# Side-chain swaps in a minibinder against a Rhizobium DUF1476 protein

The starting design is an 89-residue helical minibinder that lies against a helical surface of its target, a DUF1476 domain-containing protein from Rhizobium.

Target sequence: MADLGDRKKAMEDQYFQDAERSIKLKSRMDRLLAQWIAGLIGRDDVAGYGAEITDARFKGGGDAGVLSKAISDLQAAGQNVSEQDVSAKMSEFLVEAAGQP

Starting design: MSKKLSKSEKIVSKEVKKEIQELLEEILKKSGNKEIKELVKEFKKLKDFSEFDVELLAKMVQDYMNGKLIAKMFARLLKRKIERILKRQ

Structure prediction before any mutation:
């Protein structure tokens, strides 16, 4: 039936499938998060702000980088937010991103 | 149905490519893996890749750095990803 080489290829395929699904899901979440924050901080260039969020994900180690940037930007704009508040919003947007039409 | 799997990916800047290359070279230095050495050489030949490609590569690097991937598996995944990108060019 399947030999060891076929099992390794199937595991690699599964890794890519899971990773690609996660990246697409996180990209949708990041877009929703960027829209929410841009509205709160008065940023008209929502697409440009979204690019900054994506950059923070790349440079800051994933969700942690996004969370850190979001907290910093909101606080710099005078918003009274905690890490828990932002993390909760990220979770809400993740659920929204996963609930496709 | 919706149109999925679009090729609406944006081309990644040279700066982001350089950052990924530097991360791969650090992994090579620490691991000493000869397969990764060949893959860094092939990575330098890539001219264009999307933000999605960057995010996948970054996730693979993070999984390796966090111990979720051993060097041998990371090299195999990286090789397959580079080959997929090359076929699209």
């Amino acid at each position: 039936m399947a030999d060891l080489g076929d099992r390794k290829k199937a595991m690699e395929d599964q890794y890519f499938q899971d990773a690609e699904r996660s990246i697409k899901l996180k990209s949708r979440m990041d877009r929703l998060l960027a829209q929410w924050i841009a509205g709160l901080i008065g940023r008209d260039d929502v697409a440009g702000y979204g690019a900054e969020i994506t950059d923070a994900r790349f440079k800051g180690g994933g969700d942690a980088g996004v969370l850190s940037k979001a907290i910093s930007d909101l606080q710099a704009a005078g918003q009274n937010v905690s890490e828990q508040d932002v993390s909760a919003k990220m979770s809400e947007f993740l659920v929204e991103a996963a609930g496709q039409p | 149905m919706s149109k999925k799997l679009s090729k609406s990916e944006k081309i990644v800047s040279k700066e982001v490519k350089k950052e990924i290359q530097e991360l791969l070279e650090e992994i090579l230095k620490k691991s000493g893996n000869k397969e990764i050495k060949e893959l860094v050489k092939e990575f330098k030949k890539l001219k264009d890749f999307s933000e999605f490609d960057v995010e996948l590569l970054a996730k693979m690097v993070q999984d390796y750095m966090n111990g979720k991937l051993i060097a041998k598996m990371f090299a195999r995944l990286l090789k397959r990803k580079i080959e997929r990108i090359l076929k699209r060019q």

Binder helix 3 runs across the target's Tyr15, Phe16, Ala19 and Ile23, and joins helix 1 in touching target Phe58. From helix 4, Arg80 and Arg84 form salt bridges with the target's Glu12, Asp13 and Glu20. All structures, and all gains, losses and neutral effects, are computed estimates rather than measurements. Each design makes swaps in the best binder so far, called the template.

(1) Ser2 to Phe, Val16 to Ile and Val54 to Ala together rank higher and give a new template. Ile16 in helix 1 reaches target Phe58, which the shorter valine did not steadily touch, while Ala54 in helix 3 stays against the same ring. Loop position 2 makes no lasting contact. A better hydrophobic fit around the ring is a plausible cause.

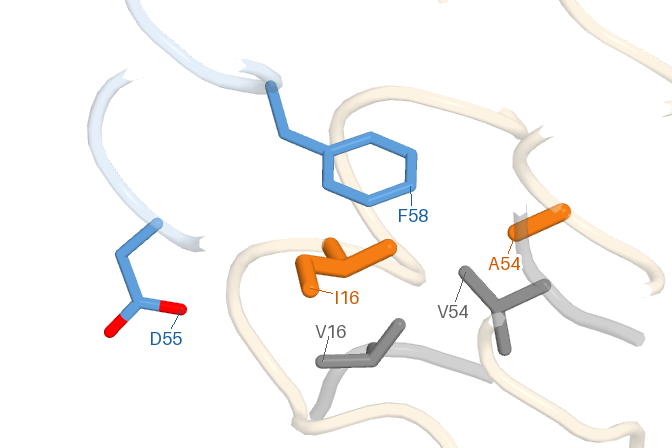
Val16 to Ile and Val54 to Ala near target Asp55 and Phe58, with old side chains gray, new ones orange and target residues blue. Here and below, any dashes link polar atoms that lie close in one sampled model; the text counts only contacts that most of the models share.

(2) Leu56 to Met with Arg76 to Lys is strongly disfavored by the calculation. Met56 in helix 3 keeps target Phe16 and Ile23 and adds Ala19 and Glu20. In helix 4, however, Lys76 only grazes target Glu12, and positions 76 and 80 both lose their salt bridges to it. That wider loosening may outweigh the added packing.

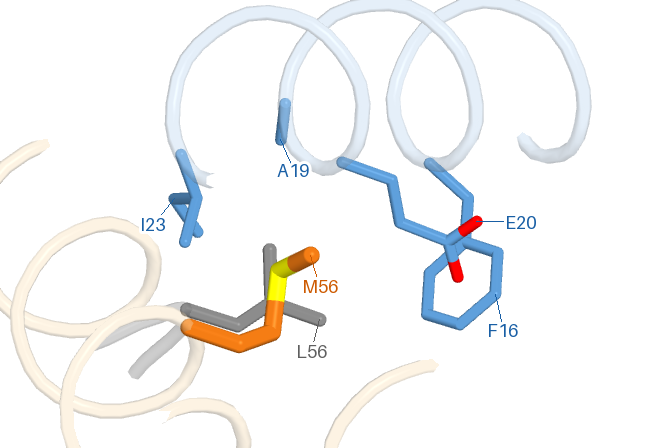
Leu56 to Met beside target Phe16, Ala19, Glu20 and Ile23.

(3) Asp63 to Val with Arg76 to Gln ranks far lower, and the binder cannot be placed reliably. In the template, Asp63 hydrogen-bonds to target Tyr15 and Arg76 pairs with target Glu12. Valine cannot make that hydrogen bond and glutamine has no charge, but their effects are not separated.

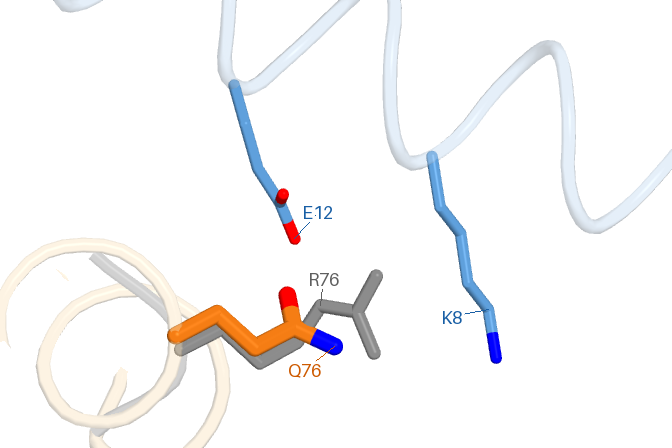
Arg76 to Gln, overlaid on the template's pose, with target Lys8 and Glu12.

(4) Ser8 to Glu with Arg76 to Ser is favored, and both are carried forward. Previously uninvolved, loop position 8 gains a salt bridge to target Lys24. Ser76 trades arginine's salt bridge for hydrogen bonds to target Lys8 and Glu12, so a positive charge here appears dispensable.

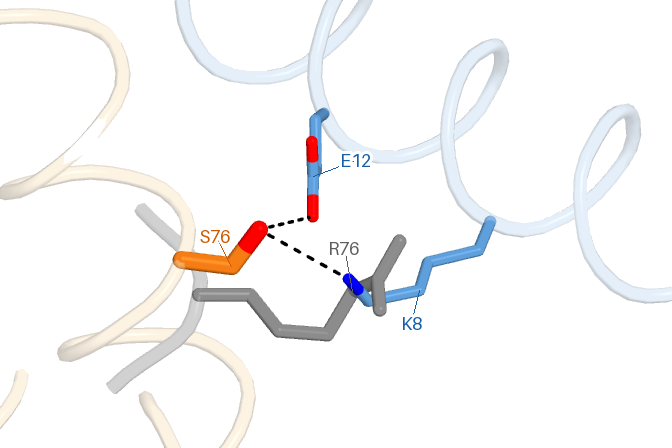
Arg76 to Ser beside target Lys8 and Glu12.

(5) With Leu77 to Arg and Arg84 to Thr, predicted binding is much weaker. Arg77 still lies against target Glu12, Tyr15 and Phe16, but brings a charge to a largely aromatic patch. Thr84 gives up both the packing against target Phe16 and the salt bridge to Glu20. Either helix 4 swap could be responsible.

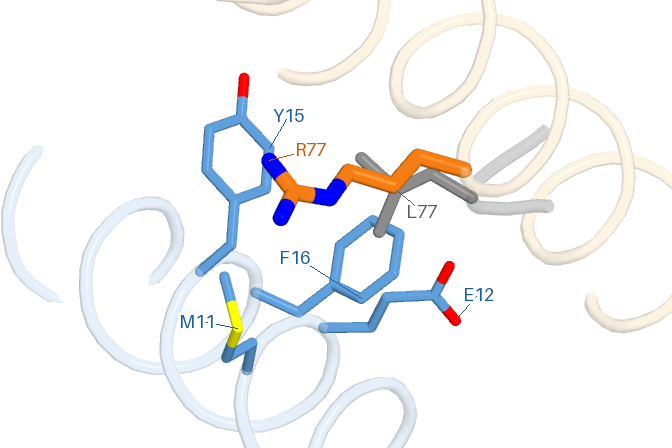
Leu77 to Arg with target Met11, Glu12, Tyr15 and Phe16.

(6) Ile20 to Leu leaves the ranking about level and is not adopted. Both isomers rest against target Phe58 from helix 1, suggesting that this contact tolerates a change in branching.

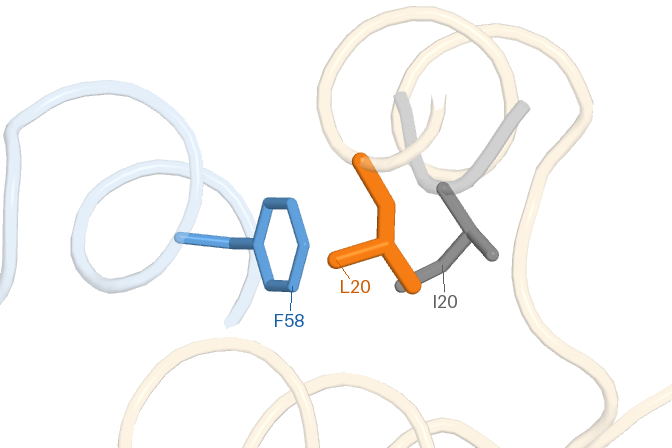
Ile20 to Leu next to target Phe58.

(7) Ser13 to Ala with Arg80 to Gln ranks far below the template. Neither residue at loop position 13 steadily touches the target. Gln80 stays against target Phe16 and hydrogen-bonds to Glu12, but the salt bridges to target Glu12 and Asp13 disappear. Losing the positive charge at this acidic pair is the likelier cause.

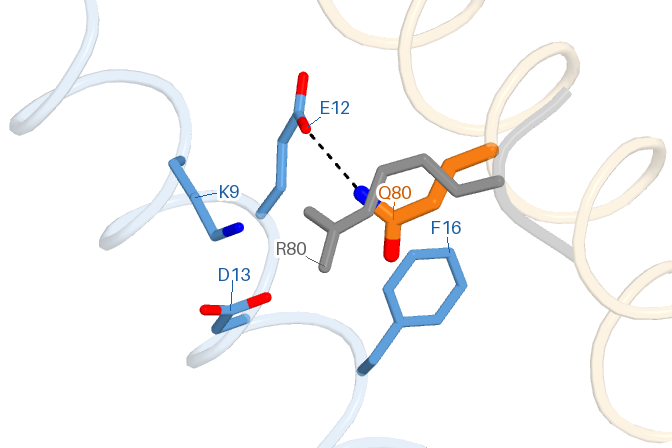
Arg80 to Gln among target Lys9, Glu12, Asp13 and Phe16.

(8) Glu8 to Ala with Ala54 to Leu is disfavored. Ala8 forfeits the salt bridge to target Lys24, and Leu54, although larger, loses contact with target Phe58, perhaps because it fits poorly beside the ring. A new contact between binder Val12 and target Asp55 apparently does not compensate.

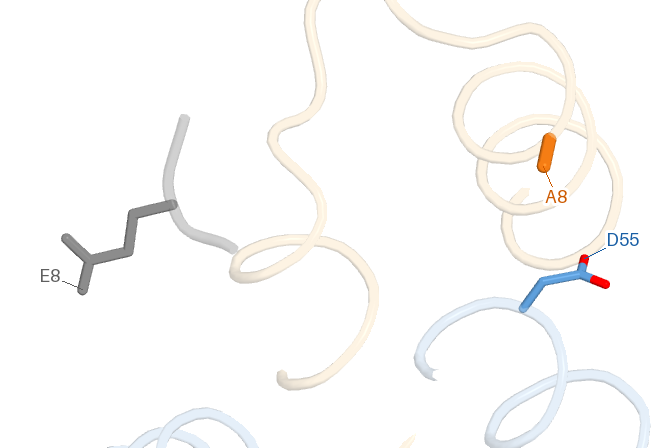
Glu8 to Ala, with the template overlaid on the new pose and target Asp55 drawn.

(9) Glu55 to Ile with Met60 to Trp gives much weaker predicted binding and no dependable model of the complex. In the template's helix 3, Glu55 lies against target Ile23 and Phe58, and Met60 against target Tyr15. Tryptophan may be too bulky and rigid to replace methionine, though Ile55 could also contribute.

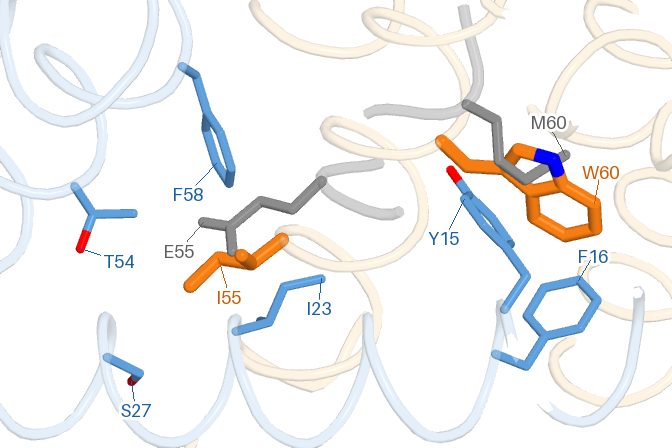
Glu55 to Ile and Met60 to Trp, with target residues including Tyr15, Phe16, Ile23 and Phe58.

(10) Lys4 to Tyr, Ala58 to Trp and Leu77 to His are heavily disfavored together, leaving the binder's placement uncertain. In the template, Lys4 has no stable partner, Ala58 meets target Phe58, and Leu77 covers target Glu12, Tyr15 and Phe16. Crowding at 58 and added polarity at 77 are both possible causes.

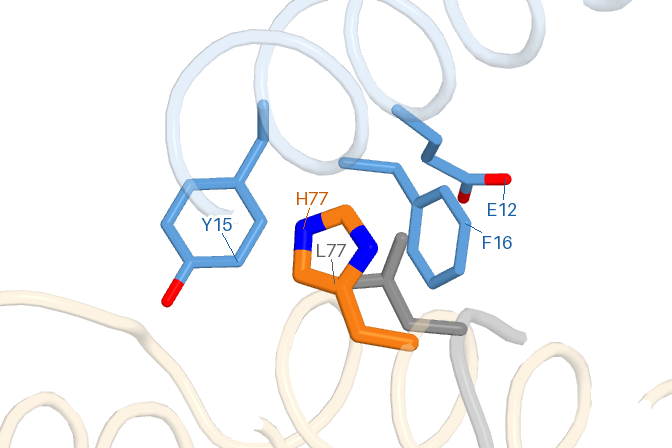
Leu77 to His beside target Glu12, Tyr15 and Phe16.

(11) The design carrying Lys4 to Glu and Arg80 to Asp ranks far lower, with no trustworthy bound arrangement. Lys4 had no steady contact to lose. Aspartate at 80, however, would face target Glu12 and Asp13 with their own charge, probably replacing arginine's attraction with repulsion.

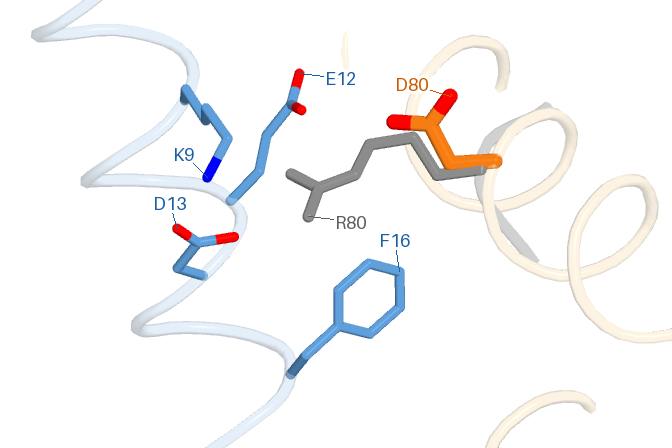
Arg80 to Asp, overlaid on the template's pose, with target Lys9, Glu12, Asp13 and Phe16.

(12) For Leu56 to Asn with Arg84 to Val, predicted binding is far weaker and the pose is unresolved. Asparagine puts a polar amide where leucine met target Phe16 and Ile23. Valine cannot reproduce arginine's salt bridge to target Glu20 and may fall short of Phe16. Both losses could matter.

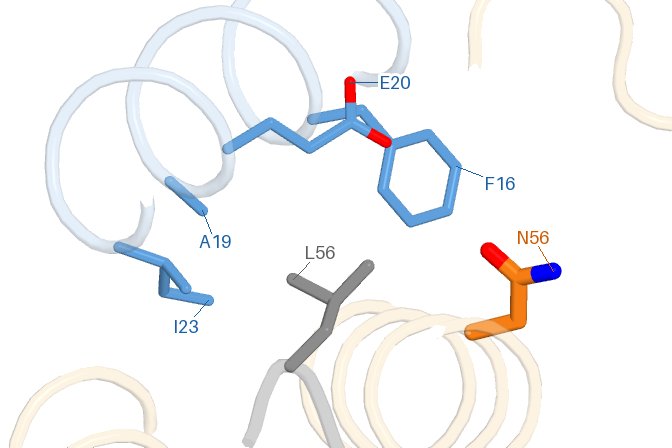
Leu56 to Asn, overlaid on the template's pose, with target Phe16, Ala19, Glu20 and Ile23.

(13) Glu55 to Phe with Lys81 to Arg ranks higher and becomes the template. Phe55 retains target Ile23 and Phe58 and extends to Thr54 and Arg57; an aromatic ring probably suits this partly hydrophobic surface better than a carboxylate. Arg81 brushes target Phe16, whereas lysine had no steady contact. Elsewhere, binder Ser13 gains a hydrogen bond to target Asp55, and binder Phe52 leaves target Lys24.

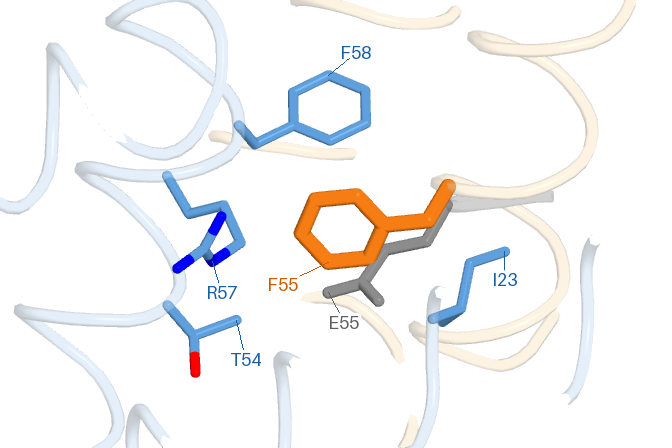
Glu55 to Phe among target Ile23, Thr54, Arg57 and Phe58.

(14) Combining Phe2 to Leu, Met60 to Tyr and Met73 to Lys is strongly disfavored. Position 2 remains free, Tyr60 still meets target Tyr15, and Lys73 still meets target Glu12. However, binder Leu77 and Arg80 lose packing against target Glu12, and Arg80 also against target Phe16, suggesting that helix 4 sits less well.

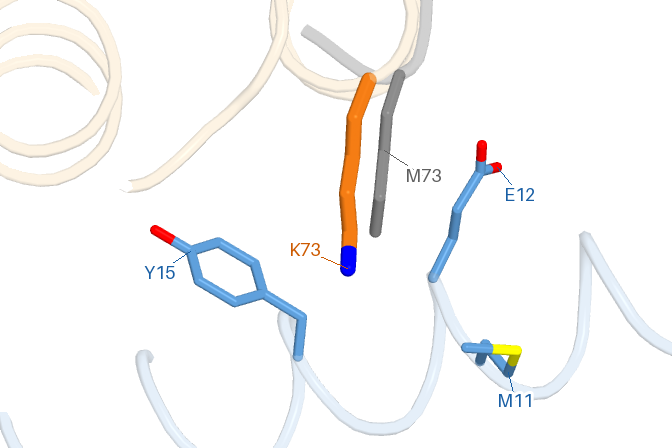
Met73 to Lys near target Met11, Glu12 and Tyr15.

(15) Phe52 to Leu, made alone, strengthens predicted binding and is kept. Leucine touches the same target residues, Glu20 and Ile23. Nearby, binder Leu56 shifts from target Phe16 to Ala19 and Glu20, and binder Arg81 gains a salt bridge to that glutamate. The smaller side chain in helix 3 may let its neighbors settle more favorably.

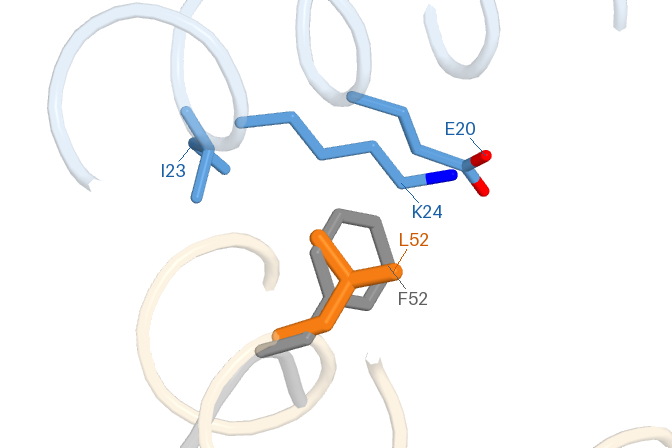
Phe52 to Leu beside target Glu20, Ile23 and Lys24.

(16) Lys3 to Glu, Leu23 to Met and Met60 to Ile rank far lower as a set, and no reliable complex emerges. Of the replaced residues, only Met60 steadily touched the target, at Tyr15. As with tryptophan and tyrosine, branched isoleucine may fail to match methionine's flexible fit.

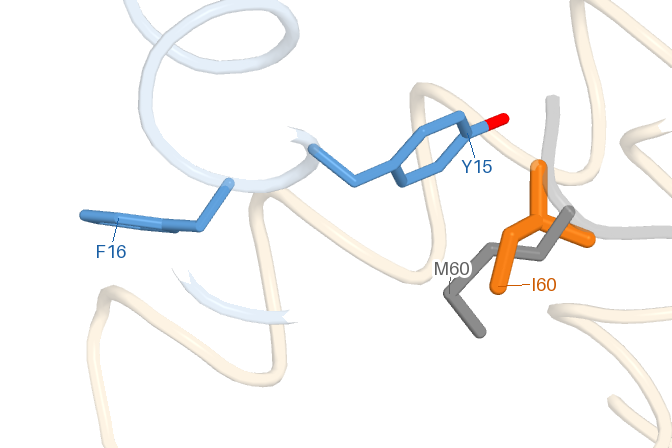
Met60 to Ile next to target Tyr15 and Phe16.

(17) Glu42 to Ala with Glu51 to Val is roughly neutral, so the template stands. Position 42 in helix 2 stays out of contact, and position 51 only skims target Thr54 with either side chain. Binder Glu15 approaches the like-charged target Asp55 without an evident net cost.

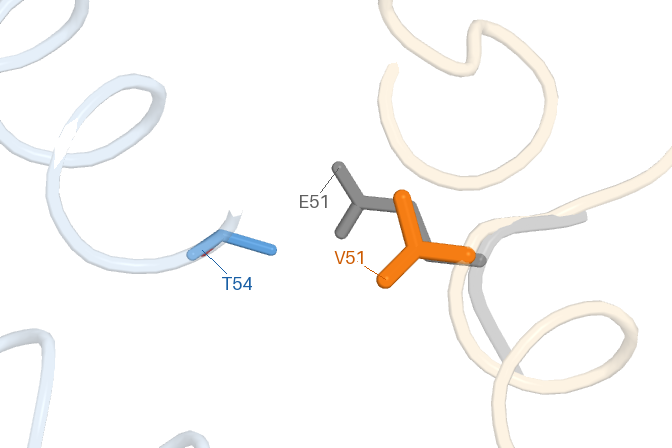
Glu51 to Val near target Thr54.

(18) Lys4 to Gly, Lys7 to Gln and Asn33 to Asp are favored by the calculation, and all three loop swaps are kept. Only Gln7 reaches the target, lightly touching Ile23, Lys24 and Ser27. Binder Glu8 recovers its lapsed salt bridge to target Lys24 but nears the like-charged Glu20, while binder Lys59 loses contact with target Tyr15. Removing positive charge near target Lys24 may help, though these mixed contacts do not clearly explain the gain.

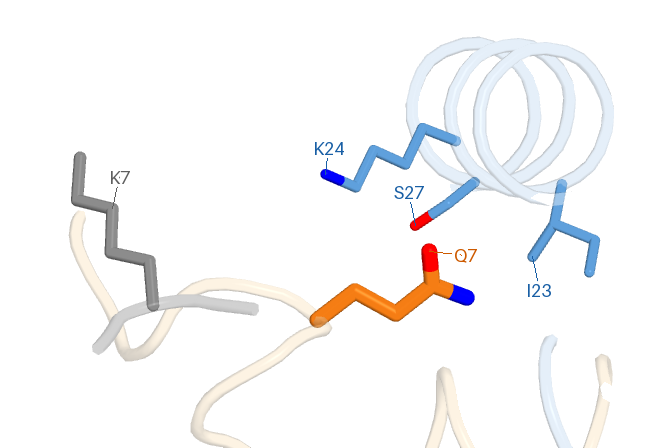
Lys7 to Gln, with the template overlaid on the new pose, beside target Ile23, Lys24 and Ser27.

Design 18 is the best overall. It ranks far above the start, has a confidently predicted interface, and carries the swaps from designs 1, 4, 13, 15 and 18.

Final design: MFKGLSQEEKIVSKEIKKEIQELLEEILKKSGDKEIKELVKEFKKLKDFSELDAFLLAKMVQDYMNGKLIAKMFASLLKRRIERILKRQ

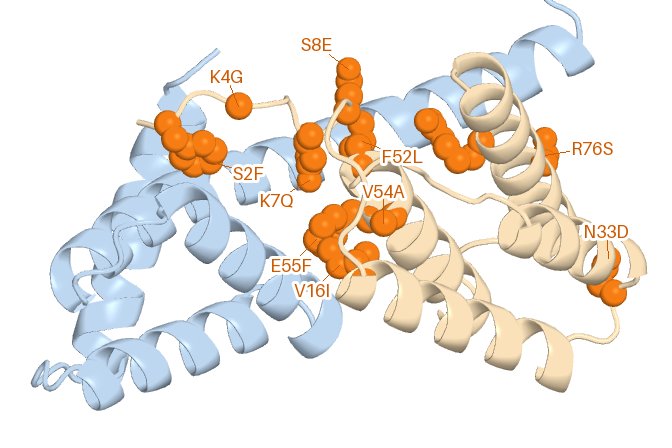
The final complex, with the target pale blue, the binder pale orange and side chains that differ from the start as orange spheres.

Against this target, the predictions favor a hydrophobic face bordered by complementary charges. Binder Ile16, Ile20 (or leucine) and aromatic Phe55 surround target Phe58, with small alanines at 54 and 58. Leucines at 52 and 56 cover target Ile23, while flexible Met60, Leu77 and hydrogen-bonding Asp63 meet target Tyr15. Along the edges, the favored pairings are binder Arg80 with target Glu12 and Asp13, Arg81 with target Glu20, Glu8 with target Lys24, and a small, polar Ser76 with target Lys8 and Glu12.

The predictions argue against removing or reversing the binder's charge at 80, replacing Met60 or Arg84, putting polar or charged residues at 56 or 77, and enlarging 54 or 58. These cautions all come from combined swaps, so each is an inference; among the gains, only Phe52 to Leu is established by a swap made alone.